A glutamate, flanked on its helix by an isoleucine and a leucine, marks the site on our target, a type II toxin-antitoxin system HicB family antitoxin from Rhodobacterales. The binder is a nanobody. Every structure and outcome here is computed from models of the interface rather than measured.

Target: MLHYPAIVFPADANGLIGVAVPDLLINASGETEYAALADAASIVEELLATLARDGEAFPEPSPSDEVELGNGVLAILSVCHGQAGAHDNETGPMEA

Starting nanobody: EVQLVESGGGLVQAGGSLRLSCVASGITKPLILMAWYRQPPGNERDWVATIFKERTDYADSVKGRFTVSRDNAKNTLYLQMNSLEPEDTATYYCWDEIRKIWGQGTLVTVSS

Structure prediction before any mutation:
């Protein structure tokens, strides 16, 4: 289980909520905060699975107090790598 | 040893186009999470675009004008830059986020 700091932005002009994961250069979006975070979690899980398959190290999560938030709010994106489907109901949980 | 080498920079008129390339050499594993950055003269290095598999993302200042892509068979990352503006003048760098490797940079100058 890895914990990456994420930034949840206010809805844009189209009503989409953005989520950034700075340590991984990933941006995601959704019609709700939950959907945007689930999208971010899905992308991060795919990245970590790809890294594991190729024998690459995972990027180290930054301390959450070192993340520049701008106009966003801090969230913690908790993801598992190499998950074999044993916990299908626990994709992209939010903890702050 | 993995090395990233950018090319395709040069002088171009405003409104013009350039395509940058970043060739990875010494690689035995696939490129996974790659990005373009740029450093305008006298300024800090700014993020431009990121690519992971089919997913791409762009800085607001370049959305709709720049397109990042890659050719895995050639271990090459591309940046197509259209509708160039003088503000796009910078040294452009390829970045491998996983290996923490910068390329050498290629200079793009956009004249009015």
């Amino acid at each position: 289980m890895l914990h990456y700091p994420a930034i949840v932005f206010p809805a844009d002009a189209n009503g989409l909520i953005g989520v950034a994961v700075p340590d991984l250069l990933i941006n995601a979006s959704g019609e709700t905060e939950y959907a945007a975070l689930a999208d971010a979690a899905s992308i991060v899980e795919e990245l970590l699975a790809t890294l594991a398959r190729d024998g690459e190290a995972f990027p180290e999560p930054s301390p959450s107090d070192e993340v520049e938030l701008g106009n966003g709010v801090l969230a913690i994106l908790s993801v598992c790598h190499g998950q074999a489907g044993a916990h299908d109901n626990e994709t992209g949980p939010m903890e702050a | 040893e993995v090395q990233l080498v950018e090319s395709g920079g040069g002088l171009v008129q405003a409104g013009g186009s350039l395509r940058l390339s970043c060739v990875a050499s010494g690689i035995t594993k696939p490129l996974i999470l790659m990005a373009w950055y740029r450093q305008p003269p006298g300024n800090e290095r700014d993020w431009v675009a990121t690519i992971f598999k089919e997913r791409t993302d762009y800085a607001d200042s370049v959305k709709g004008r720049f397109t990042v892509s890659r050719d895995n068979a050639k271990n090459t990352l591309y940046l197509q830059m259209n509708s160039l503006e003088p503000e796009d003048t910078a040294t452009y760098y390829c970045w491998d986020e996983i290996r923490k490797i910068w390329g050498q940079g290629t200079l793009v100058t956009v004249s009015s």

Numbering runs sequentially along each chain, not by an antibody scheme. That glutamate, target Glu46, pairs with binder Lys53 in CDR2. CDR1 lies against the same helix, while CDR3 reaches target Leu25 on a strand and Glu56 in a loop. Each variant is compared with the parent sequence, the best design so far.

Problem: What does K53R do to affinity?

Solution: It lowers predicted affinity. Arginine keeps the salt bridge to target Glu46 but loses lysine's hydrogen bond and packing with target Thr50, so charge alone appears insufficient.

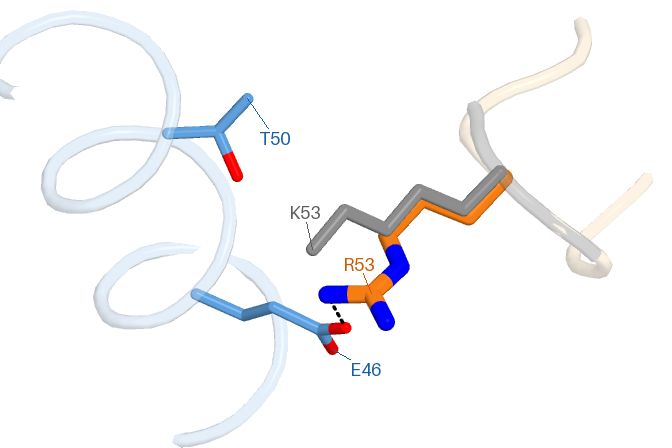
K53R beside target Glu46 and Thr50, with the old side chain gray, the new one orange and target residues blue. In every panel, a dashed line is a polar contact in that particular model; the text goes by what most predictions agree on, which may be fewer bonds.

Problem: Is A35L with F52S a help, a hindrance, or neither?

Solution: A major hindrance to predicted binding, with no reliable placement of the nanobody. Serine removes the ring lying against target Glu46 and Leu47, and leucine adds bulk where binder Ala35 grazes target Leu25. Either could be responsible.

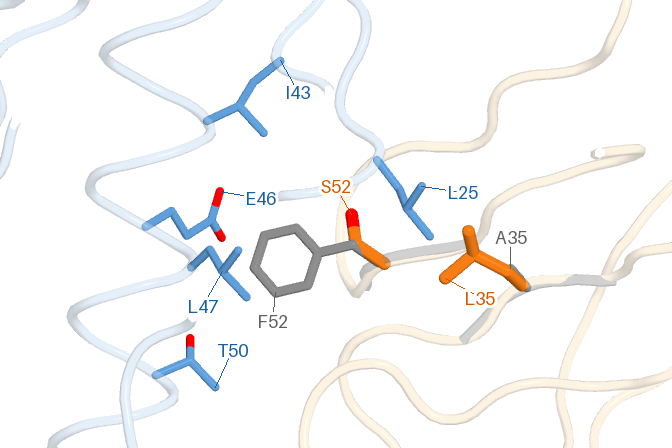
F52S and A35L laid onto the parent's pose, near target Leu25, Glu46 and Leu47.

Problem: Does A35Y with K53H make the nanobody bind better?

Solution: No, predicted binding is far worse, and the complex is too uncertain to read. Tyrosine may crowd target Leu25, while histidine, mostly neutral, would be a poor partner for target Glu46.

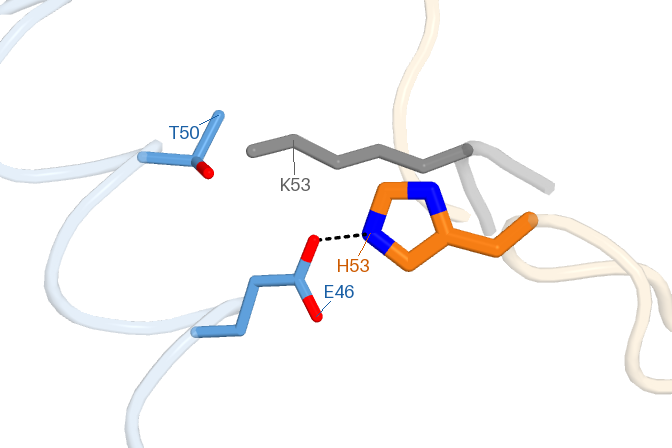
K53H beside target Glu46 and Thr50.

Problem: True or false: R55P boosts affinity?

Solution: False; predicted affinity falls sharply, and no convincing bound arrangement emerges. Binder Arg55 rests against target Ile43. Proline probably sacrifices that contact, and its constrained backbone may distort CDR2.

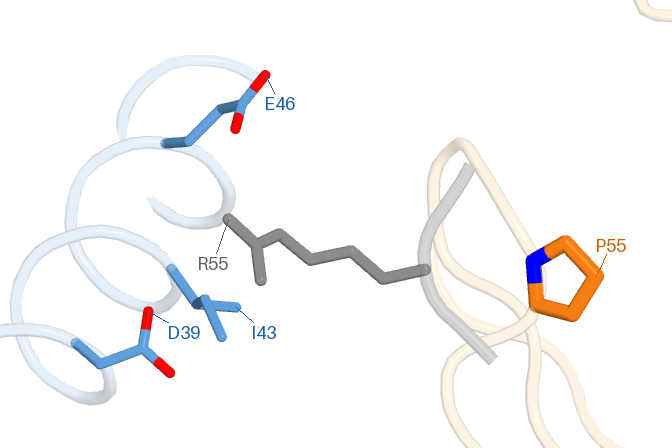
R55P near target Asp39, Ile43 and Glu46.

Problem: Could D57W cost the binder some grip?

Solution: No, the modelled grip tightens. Aspartate at this CDR2 position touches only target Asn27. Tryptophan spans target Ile26, Asn27 and Ile43 and hydrogen-bonds to the Asn27 backbone, while binder Thr50 gains a bond to the backbone of target Leu25. Covering the isoleucines plausibly explains the gain. D57W joins the parent sequence.

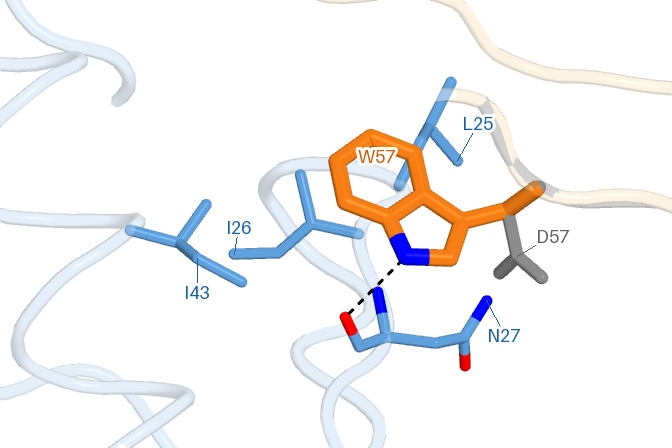
D57W among target Leu25, Ile26, Asn27 and Ile43.

Problem: Does the variant with I32L and K53Q hold on more tightly?

Solution: Seemingly not; its predicted grip loosens greatly. Leucine in CDR1 trades target Asp54 for Leu47. Neutral glutamine loses the salt bridge to target Glu46 and the bond to target Thr50. Binder Arg99 also loses its bridge to target Glu56, so the disturbance appears to spread.

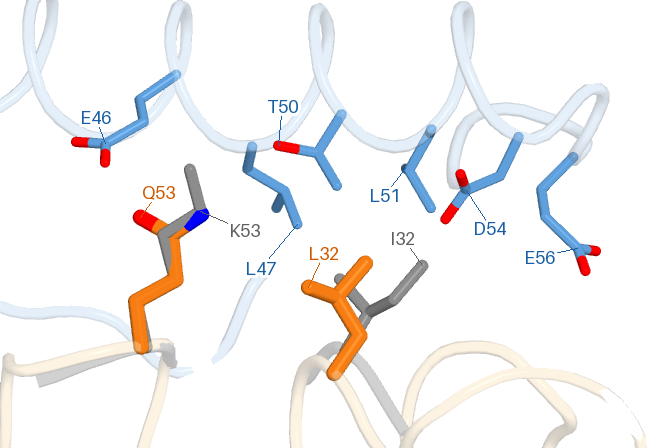
I32L and K53Q near target Glu46, Leu47, Thr50 and Asp54.

Problem: What does W57H with E97D do to affinity?

Solution: It lowers predicted affinity steeply. Histidine retains the backbone bond to target Asn27 but leaves Ile26 and Ile43. Binder Asp97 touches target Leu25 as glutamate does, making the smaller ring the likelier, though unproven, cause.

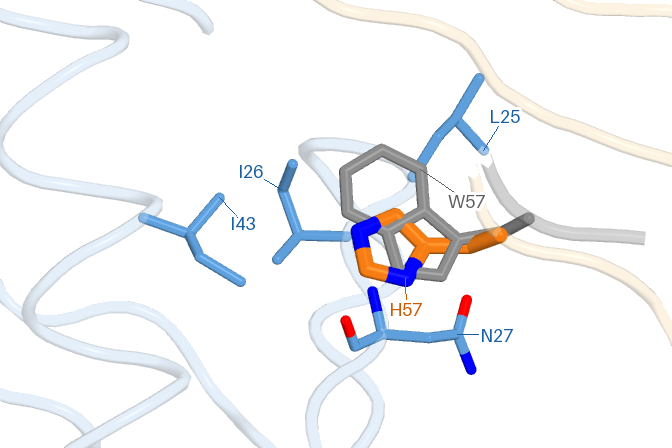
W57H beside target Ile26, Asn27 and Ile43.

Problem: What is your verdict on P30D with W57D: help, hindrance, or neither?

Solution: A hindrance to computed binding. Binder Asp57 gives up both target isoleucines, and Asp30 puts a negative charge near target Asp54, which proline only brushes. Lost packing and repulsion may both contribute.

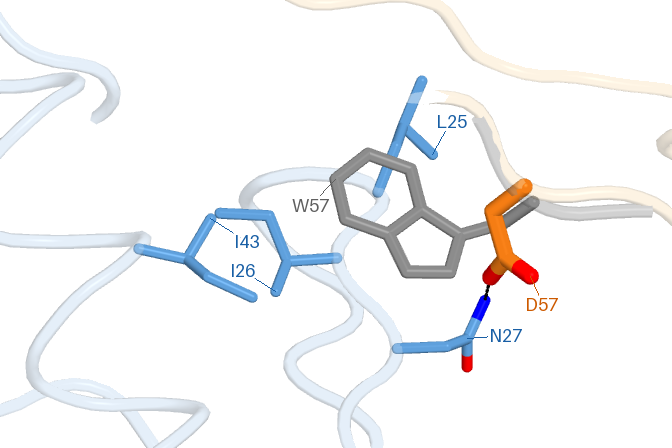
W57D beside target Ile26, Asn27 and Ile43.

Problem: Does T50V in the binder improve binding?

Solution: No, it is predicted to bind worse. Valine is about threonine's size and still touches target Leu25, but has no hydroxyl to bond with that residue's backbone. Such a close substitution suggests that the hydrogen bond matters, although binder Ile98 also slips off target Pro59.

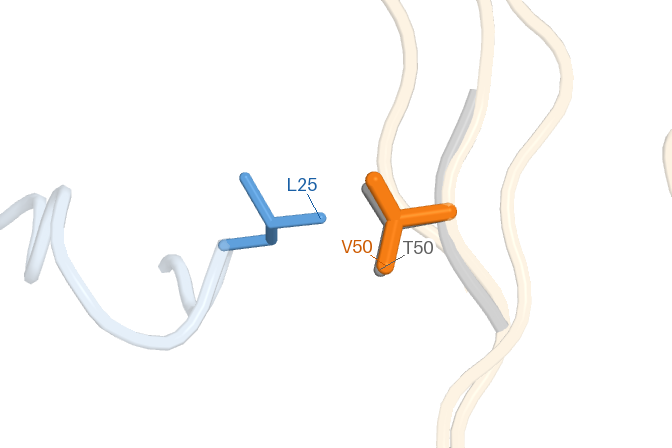
T50V beside target Leu25.

Problem: True or false: E97V with R99K raises affinity?

Solution: True, predicted affinity rises greatly. Lysine preserves the salt bridge to target Glu56. Valine only skims target Asp23 and Leu25, while the binder's framework Trp47 gains contact with that leucine. Removing a negative charge beside an acidic and hydrophobic patch may help, but neither mutation is tested alone. Both join the parent sequence.

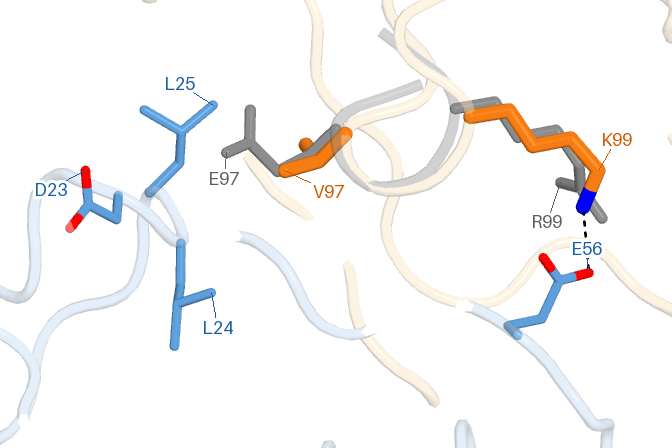
E97V and R99K near target Asp23, Leu25 and Glu56.

Problem: Could L33P with T50F weaken the grip?

Solution: Yes, the predicted grip loosens drastically, leaving no trustworthy complex. Proline replaces a leucine that meets target Leu24 and Leu47. Phenylalanine cannot make threonine's bond to the backbone of target Leu25, and may be too bulky there.

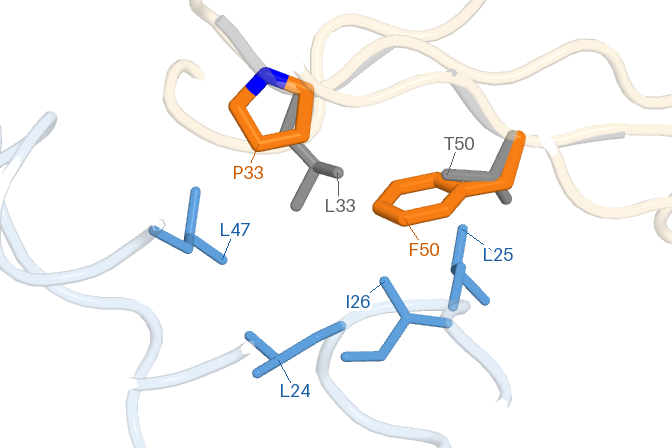
T50F and L33P laid onto the parent's pose, near target Leu24, Leu25 and Leu47.

Problem: Does the variant with W57Y and K99H hold the target more tightly?

Solution: Apparently not; its modelled grip loosens. Tyrosine touches target Ile26 and Asn27 but misses Ile43 and the backbone bond. Histidine offers target Glu56 a hydrogen bond in place of a salt bridge. Each could cost something.

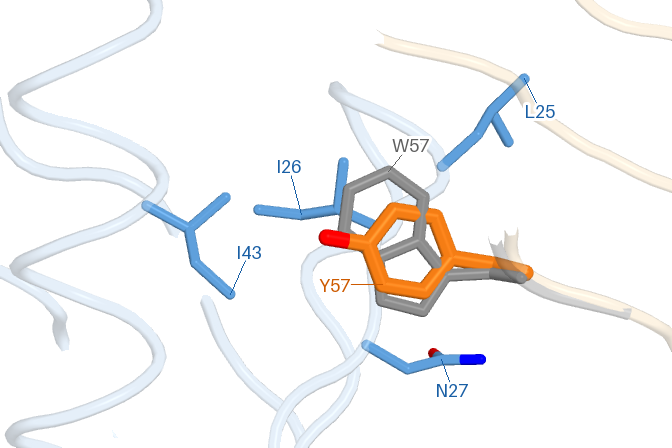
W57Y beside target Ile26, Asn27 and Ile43.

Problem: What happens to affinity with W57D and K99R?

Solution: Predicted affinity drops sharply. Arginine still pairs with target Glu56, but aspartate abandons target Ile26 and Ile43, and binder Thr50 loses its bond to the strand. Since this reverses D57W, which helps on its own, the missing tryptophan is the leading suspect.

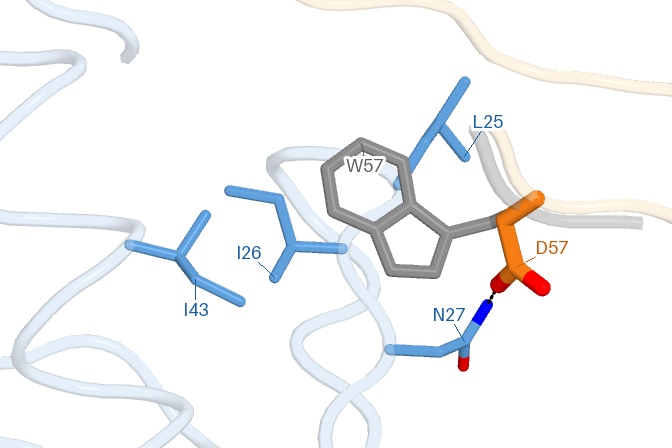
W57D among target Leu25, Ile26, Asn27 and Ile43.

Problem: Do K29M and I32H together help, hinder, or do neither?

Solution: They hinder predicted binding. Methionine loses lysine's bond to the backbone of target Asp54. Histidine bonds to Asp54 but leaves target Thr50, and both new residues touch target Glu56. These mixed changes do not clearly explain the result.

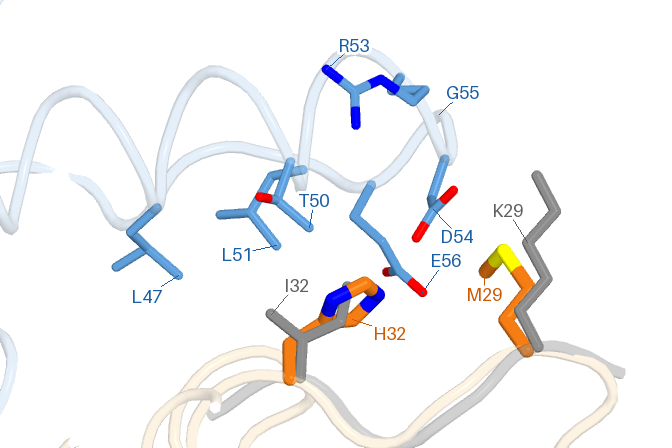
I32H and K29M near target Thr50, Leu51, Asp54 and Glu56.

Problem: Does K29Y with L33T make for better binding?

Solution: No, computed binding is far worse. Tyrosine rests on target Glu56 instead of bonding to the Asp54 backbone. Threonine, shorter and more polar than leucine, hardly reaches target Leu24 and Leu47, probably leaving them poorly covered. The two effects cannot be separated.

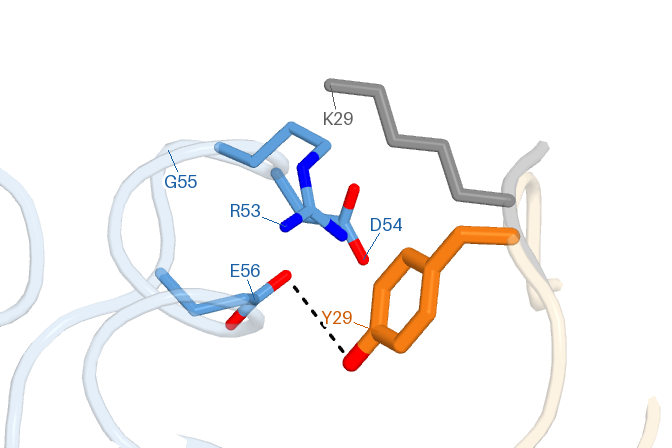
K29Y near target Asp54, Gly55 and Glu56.

Problem: True or false: W57E increases affinity?

Solution: False; predicted affinity falls a long way. Glutamate touches only target Asn27, without the backbone bond, and binder Trp47 parts from target Leu25. This single mutation supports the idea that the patch prefers a broad ring to an acid.

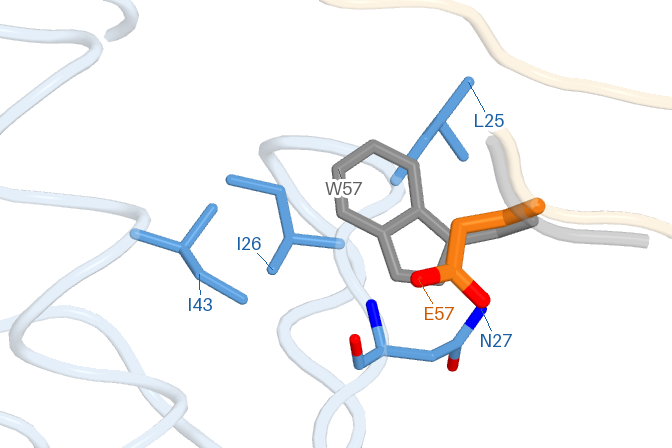
W57E among target Leu25, Ile26, Asn27 and Ile43.

Problem: Could F52W with R55L cost some grip?

Solution: Yes, the computed grip loosens. Tryptophan gains target Ile43 but loses target Thr50, to which binder Lys53 also stops hydrogen-bonding. Leucine keeps target Ile43 but forfeits the salt bridge that binder Arg55 now makes with target Glu46. The lost polar contacts may outweigh the added hydrophobic surface.

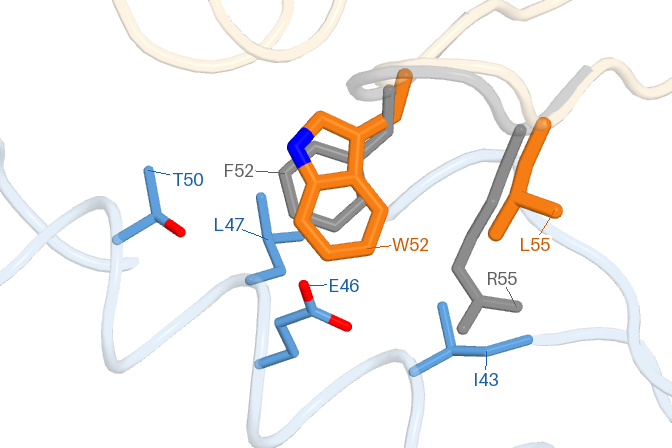
F52W and R55L beside target Ile43, Glu46, Leu47 and Thr50.

Problem: Does the variant with F52L and K53P hold on more firmly?

Solution: Seemingly not; its predicted grip is much weaker. Leucine makes only glancing contact with target Ile43 and Leu47, and proline finds no lasting partner. Target Glu46 loses both salt bridges as binder Arg55 turns to target Asp39, apparently a poor exchange.

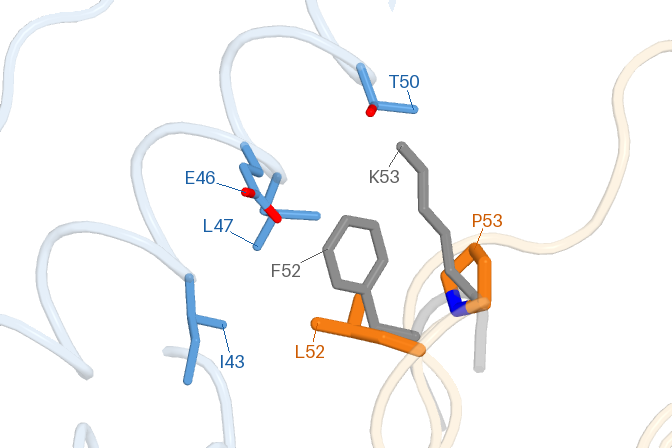
F52L and K53P beside target Ile43, Glu46, Leu47 and Thr50.

The best design overall carries D57W, E97V and R99K. Its interface is modelled with confidence, and it is predicted to bind far better than the starting nanobody.

Final nanobody: EVQLVESGGGLVQAGGSLRLSCVASGITKPLILMAWYRQPPGNERDWVATIFKERTWYADSVKGRFTVSRDNAKNTLYLQMNSLEPEDTATYYCWDVIKKIWGQGTLVTVSS

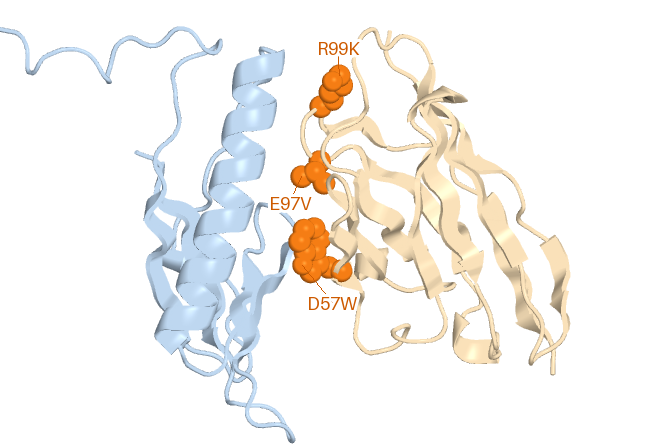
The final complex, with the target pale blue, the binder pale orange and the side chains of D57W, E97V and R99K as orange spheres.

What, then, does this target want? Along its strand, the predictions favor hydrophobic cover combined with backbone hydrogen bonds. Binder Trp57 reaches target Ile26 and Ile43 while bonding to Asn27. Binder Thr50 offers its hydroxyl to target Leu25, against which the framework's Tyr37 and Trp47 also rest.

Along the helix, they favor nonpolar binder residues Ile32, Leu33 and Phe52, with Lys53 and Arg55 answering target Glu46 and binder Lys29 reaching target Asp54, though much of this evidence comes from paired mutations. In CDR3 they favor uncharged Val97 together with Lys99, which pairs with target Glu56, while binder Ile98 covers target Leu51 and Pro59.

In the binder, the predictions argue against acids or smaller rings at 57, losing the hydroxyl at 50, proline in the contacting loops, and even arginine for lysine at 53. More tentatively, they also disfavor bulk at 35 and smaller side chains at 33 or 52.